# A minibinder against archaeal ribosomal protein eS24

The starting design was a three-helix minibinder of 64 residues, directed at the archaeal small ribosomal subunit protein eS24.

Target sequence: MEIEIQKQIEVPLLNRQRVSVMVTYDGGATPSILQFKDIIASKLKIQKDLIAIRHVYQSYGFPKAKVIVHIYKTREELLRLEKLKKVERKQVEAAKKAAEEKAKAEAKKGAE

Starting binder: SDEESEDEFARVVKEVERGYKELKESGKLSKEALIRMFIRLAPRLVPDQIEELMEIFIVLMKKV

Predicted complex (target, then binder):
């Protein structure tokens, strides 16, 4: 199994790093999340409890996957951000929709 | 390409950092201003990046 780090992006506002990793595996089944986490932590020489696998994008017809990894500086930061509640996300989505509808309504008034 | 998409995300993150600093320094930091920034920037990103952008704005909204 081969690992290539494609991109590393610092996100200082979250005290974390977003890492894009290409994993190539020998013609077998796609590795599990735990297998990805183990091998990526080993390659990067980072404790695996500071790593979260966010997305695995399997390449259709090829034994490779793009893996989006979040790396934290502390376990506390990992637990806080990886456990963001569904309610908090819905609050942001609702505020987004309300702002979009308000802007649309103001545009109609301007046309009148 | 995937690399161009990640580069665009990196630029968006930098813009959020700059925009947040400017709002804070000008005294215009508000939940509404943060939501408007999110709406402006989200269309440049793919879905998994939009999830990360949302997490950034959730954290920023708690500071207001």
């Amino acid at each position: 199994m081969e690992i290539e780090i494609q991109k590393q992006i610092e996100v200082p506002l979250l005290n974390r790093q977003r890492v894009s990793v290409m994993v190539t595996y020998d013609g077998g089944a796609t590795p599990s999340i735990l297998q990805f986490k183990d091998i990526i932590a080993s390659k990067l020489k980072i404790q695996k409890d500071l790593i979260a696998i966010r997305h695995v994008y399997q390449s259709y017809g090829f034994p490779k996957a793009k893996v989006i990894v979040h790396i934290y500086k502390t376990r506390e930061e990992l637990l806080r951000l990886e456990k963001l509640k569904k309610v908090e996300r819905k609050q942001v989505e609702a505020a987004k929709k309300a702002a979009e509808e308000k802007a649309k309504a103001e545009a109609k008034k301007g046309a009148e | 390409s995937d690399e161009e998409s990640e580069d665009e995300f990196a630029r968006v993150v930098k813009e959020v950092e700059r925009g947040y600093k400017e709002l804070k320094e000008s005294g215009k930091l508000s939940k509404e201003a943060l939501i408007r920034m999110f709406i402006r920037l989200a269309p440049r990103l793919v879905p998994d990046q939009i999830e990360e952008l949302m997490e950034i704005f959730i954290v920023l909204m708690k500071k207001v």

Binder helix 1 lay along the target strand carrying Lys7, Ile9 and Val11, while helix 2 met the target helix around Val92 and Lys96. Helix 3 set hydrophobic side chains against target Leu13, Leu14 and Leu84, and acidic ones against Arg16, Arg18, Arg54 and Arg89.

All structures and binding effects described here were computed, not measured. Each variant carried mutations in the binder and was compared with the reference, the best design up to that point.

## A42E

Binder Ala42, in helix 2, had no lasting contact with the target. The predicted effect of glutamate was positive, and this variant became the reference. Glu42 formed a salt bridge with target Lys96, which probably outweighed repulsion from nearby target Glu100.

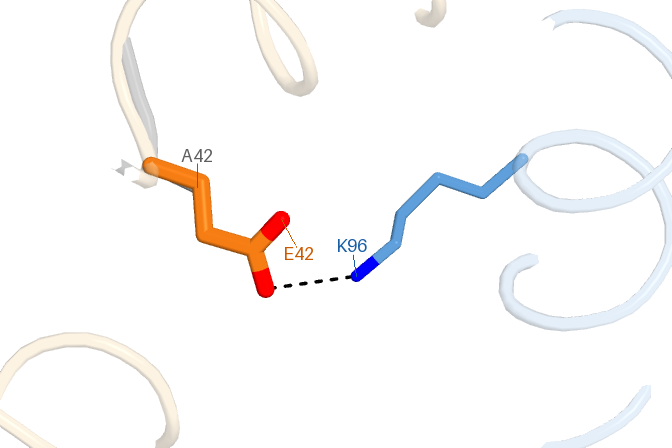
A42E beside target Lys96, with the old side chain in gray, the new one in orange and target residues in blue. The close-ups each come from a single predicted structure, whose polar contacts are dashed; a bond that most other predictions lack is treated as absent in the text.

## M54A+I58W

In helix 3, Met54 rested against target Val92 and Glu93, and Ile58 against Leu84, Glu88 and Arg89. The variant ranked far lower and could not be placed reliably. Alanine may have left a gap, or tryptophan may have crowded the target helix.

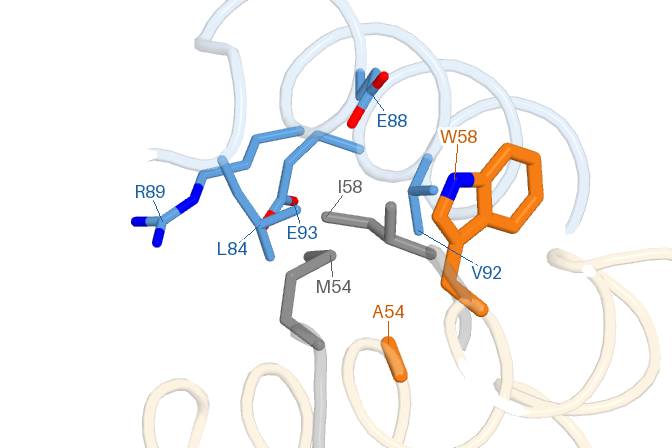
M54A and I58W superimposed on the reference pose, near target Leu84, Arg89 and Val92.

## E6R+E52Y+I56M

Binder Glu6 paired with target Arg18, Glu52 with Arg16 and Arg18, and Ile56 touched Val11, Leu13 and Leu14. By the model, this variant was much less likely to bind, and its position was uncertain. Removing acids and adding a positive charge near target arginines was a plausible cause.

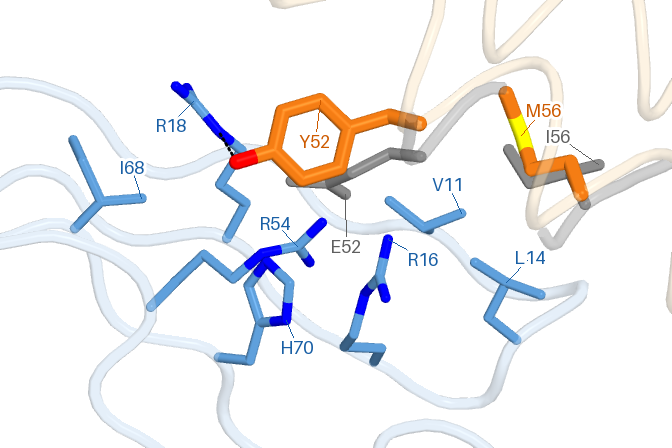
E52Y and I56M among target Val11, Leu14, Arg16 and Arg18.

## V16Q+E52L+E55W

Binder Val16 grazed target Leu13, Glu52 paired with Arg16 and Arg18, and Glu55 with Arg16, Arg54 and Arg89. The result was a far poorer predicted binder, without a dependable pose. Hydrophobic replacements probably left the target arginines short of partners.

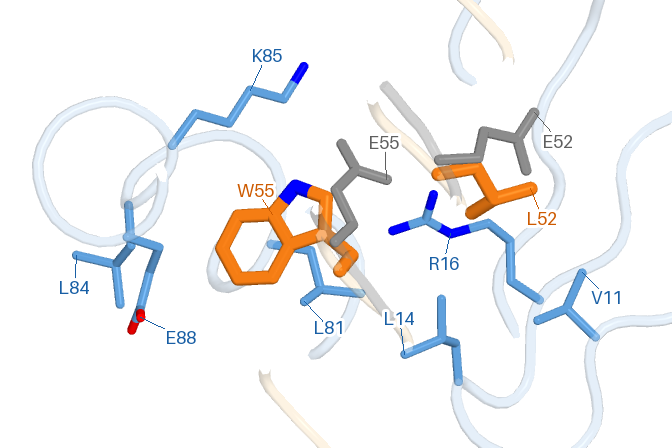
E52L and E55W near target Leu14, Arg16 and Leu84.

## D2Q+E42V+E55R

Binder Asp2 formed a salt bridge with target Lys66, Glu42 with Lys96, and Glu55 with the arginine cluster. The combination was computed to be strongly unfavorable, leaving the pose unresolved. Each mutation removed an acid, and Arg55 would presumably have faced like charges.

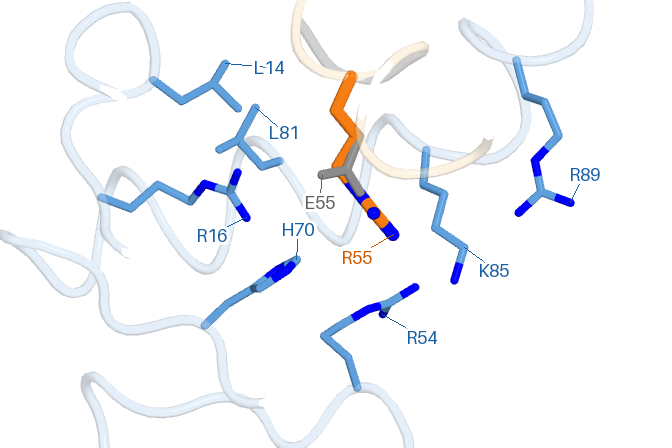
E55R with target Arg16, Arg54, Lys85 and Arg89.

## E17R

Glu17, in helix 1, leaned on target Pro12 and Leu13. The arginine variant ranked lower. It kept Pro12 but lost Leu13, and the added positive charge may also have suited this basic surface poorly.

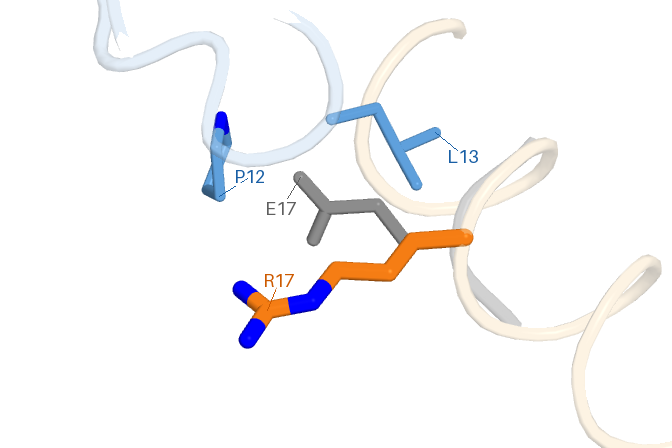
E17R next to target Pro12 and Leu13.

## M61F

Met61, in helix 3, did not engage the target consistently. Phenylalanine left the ranking about level, so the reference stayed. The ring reached target Val92 and Ala95, but salt bridges from binder Glu51 and Glu55 to target Arg54 and Arg89 disappeared, perhaps cancelling the gain.

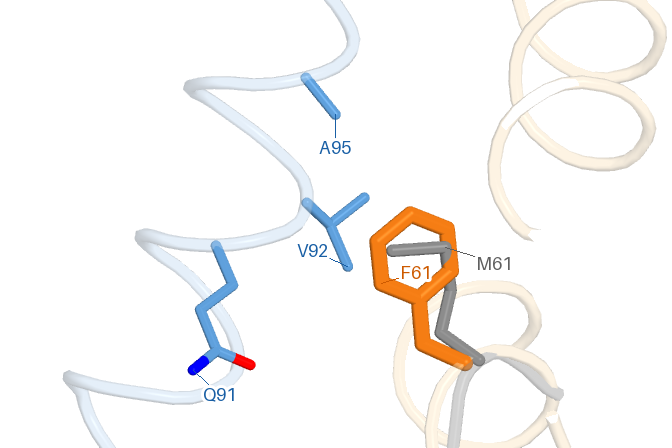
M61F near target Gln91, Val92 and Ala95.

## E32D+F38R+E55D

Binder Glu32 brushed target Lys102, Phe38 lay against Val92 and Lys96, and Glu55 bridged Arg16, Arg54 and Arg89. This variant was a better predicted binder and became the reference. Asp32 made no lasting contact, while Arg38 paired with target Glu93 despite the neighboring Lys96. The shorter Asp55 kept target Arg16 and gained Lys85 and Leu14. Either new charge pairing could have helped.

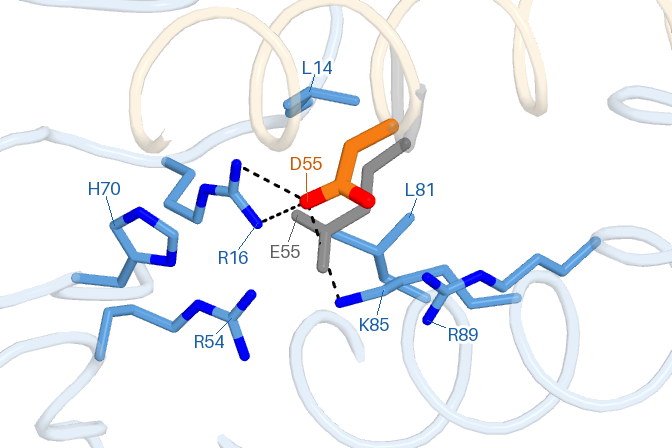
E55D among target Leu14, Arg16, Arg54, Lys85 and Arg89.

## R38E+Q49R

Binder Arg38 paired with target Glu93, and Gln49 sat at the edge of target Arg18. The predicted effect was strongly negative, and no reliable pose emerged. Both mutations could have brought like charges together, Glu38 with target Glu93 and Arg49 with target Arg18.

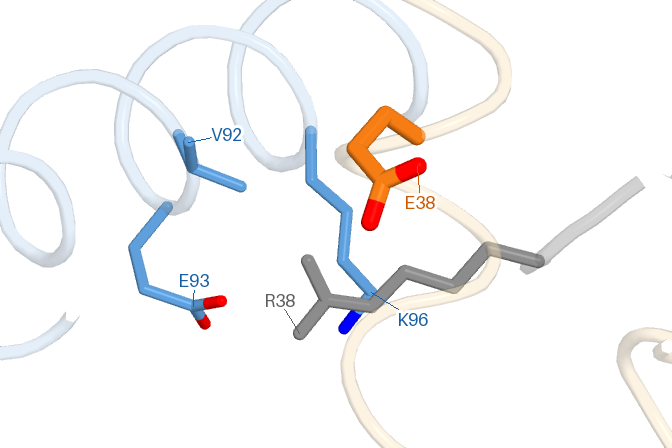
R38E overlaid on the reference pose, with target Val92, Glu93 and Lys96.

## K24R+K28R+K62A

Binder Lys24 and Lys28 made no regular contact, whereas Lys62 touched target Leu84 and paired with Glu88. The variant was less likely to bind, by the model. None of the new residues engaged the target, making the loss of the long side chain at 62 the likeliest explanation.

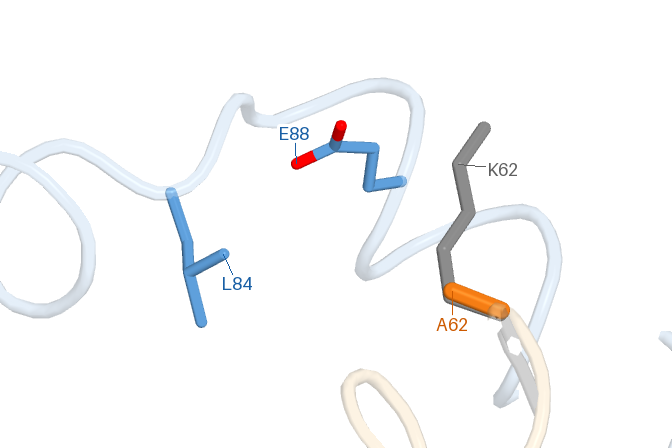
K62A opposite target Leu84 and Glu88.

## V16T+E52D

Binder Val16 only skimmed target Leu13, while Glu52 paired with Arg16 and Arg18 and hydrogen-bonded to His70. The variant ranked higher and was carried forward as the reference. Thr16 made no lasting contact. Asp52 kept those polar interactions, and binder Asp55 settled against target Arg16 while leaving Leu14. A shorter acid may have held the network with less flexibility, although its contribution was not isolated.

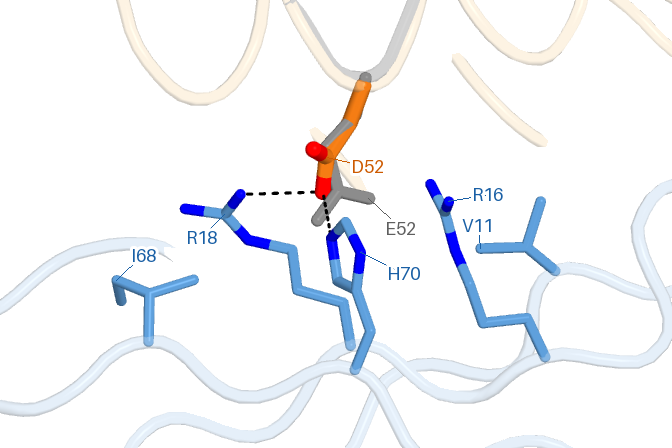
E52D with target Arg16, Arg18 and His70.

## E6P+V13I

In helix 1, Glu6 touched target Lys7 and paired with Arg18, and Val13 met Val11. These mutations were computed to be unfavorable. Ile13 retained its partner, but Pro6 lost its contacts, and binder Asp2 released target Lys66. Proline removed a charge and may have distorted the start of the helix.

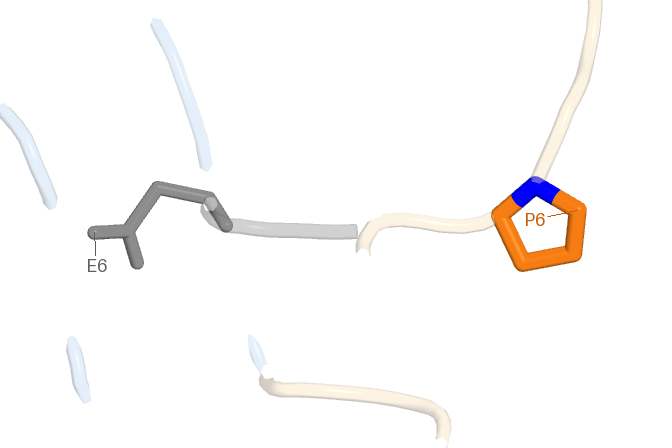
E6P, with the earlier binder superimposed on the variant's pose and no target residue close enough to draw.

## Q49Y

Gln49, in helix 3, had only a glancing contact with target Arg18. Tyrosine gave a poorer predicted binder. Its ring lay against Arg18, but binder Glu6 switched from target Arg18 to Lys66, and Asp52 lost its salt bridge to target Arg16. The added bulk apparently disturbed the charge network.

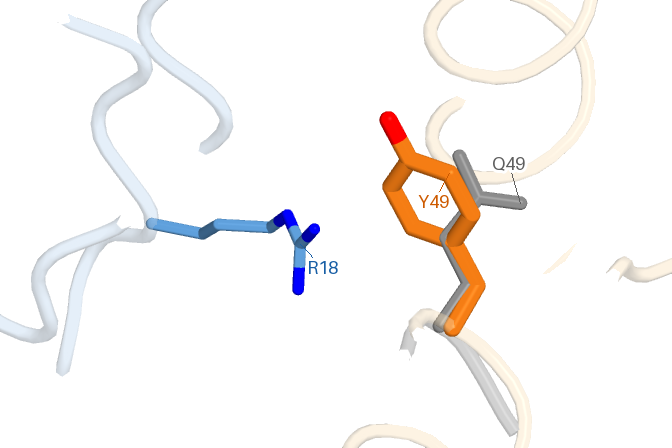
Q49Y beside target Arg18.

## V59I

Val59, in helix 3, touched target Leu14. The predicted effect of isoleucine was negative. It also reached target Leu81, but binder Ile58 lost target Lys85 and Lys62 lost Leu84, suggesting that the extra methyl group displaced its neighbors.

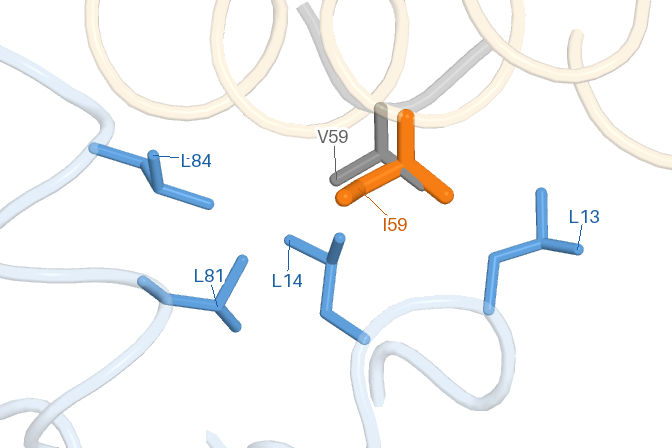
V59I among target Leu13, Leu14, Leu81 and Leu84.

## D55E

Binder Asp55 formed salt bridges with target Arg16 and Lys85. Restoring glutamate ranked far lower. Glu55 paired with target Arg16 and Arg54 and gave up Lys85, while binder Ile58 also lost target Lys85 and Asp52 sat less closely against His70. With charge unchanged, length evidently mattered, which suggests that aspartate contributed to the earlier gain from E32D+F38R+E55D.

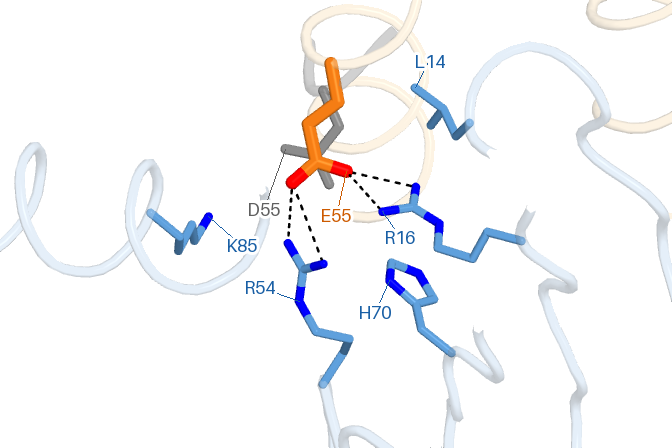
D55E near target Arg16, Arg54 and Lys85.

## D52E+L60I

Binder Asp52 engaged target Arg16, Arg18 and His70, and Leu60 touched Leu13. By the model, the variant was less likely to bind. Both replacements kept these partners, but binder Glu51 lost its hydrogen bond to target His55, and Asp48 drew back from Tyr57. The longer acid may have shifted helix 3, though an effect of Ile60 could not be excluded.

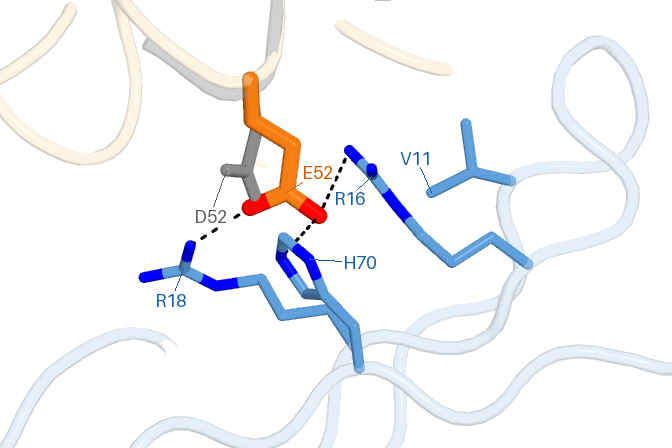
D52E with target Val11, Arg16, Arg18 and His70.

## D7E+I39K+K62Y

Binder Asp7 paired with target Lys7, Ile39 touched Lys96 and Glu100, and Lys62 met Leu84 and Glu88. The predicted effect was roughly neutral, and the reference was retained. Glu7 kept its salt bridge, Lys39 lost contact, and Tyr62 held only target Leu84. Unless gains masked losses, the salt bridge to target Glu88 was dispensable.

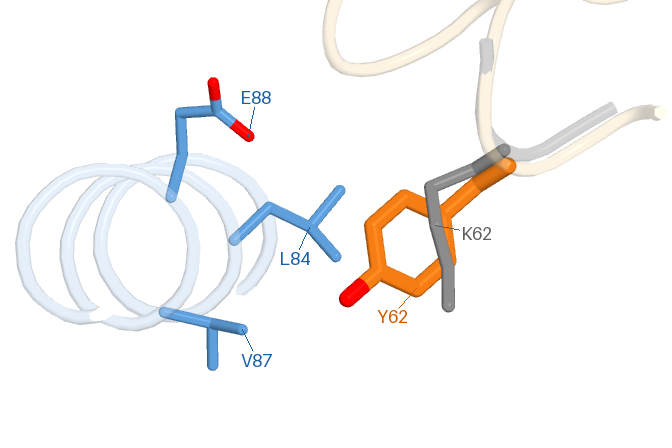
K62Y near target Leu84, Val87 and Glu88.

## What the target asks of a binder

The best design was the V16T+E52D variant, which also carried E32D, F38R, A42E and E55D. It ranked far above the start, with a confidently predicted interface.

Final binder: SDEESEDEFARVVKETERGYKELKESGKLSKDALIRMRIRLEPRLVPDQIEDLMDIFIVLMKKV

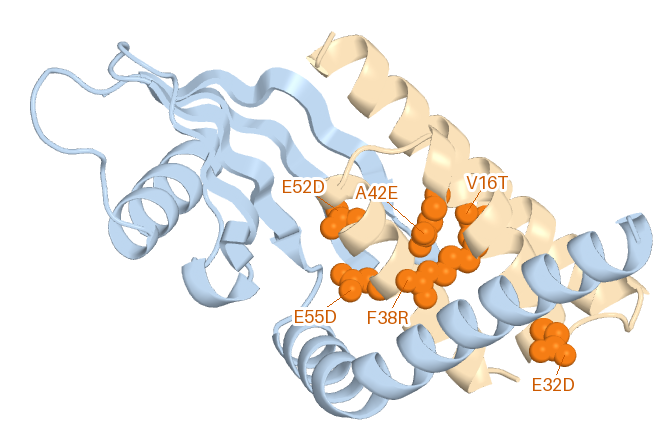
The final complex, with the target in pale blue, the binder in pale orange and side chains that differ from the start as orange spheres.

The predictions favor an acidic face on helix 3, with binder positions 48, 52 and 55 meeting target Arg16, Arg18 and Lys85. Aspartate was clearly preferred to glutamate at 55, and more tentatively at 52. Acids at binder positions 2, 6 and 7 extended this complementarity along helix 1. On helix 2, the models favor glutamate at 42 for target Lys96 and accommodate arginine at 38 for Glu93.

Around these charges, the favored design kept moderately sized hydrophobic residues: binder Phe9, Val13, Ile56, Val59 and Leu60 against the target stretch from Ile9 to Leu14, and Met54 and Ile58 against the target helix. Position 62 appeared to need enough reach to touch target Leu84.

The predictions argue against removing the central acids, placing positive charge near the target arginines or at binder position 17, and adding bulk at 49 or 59. Proline at 6 and tryptophan at 58 were also suspect, though tested only in combinations. Extra contacts alone did not improve predicted binding when existing ones were lost.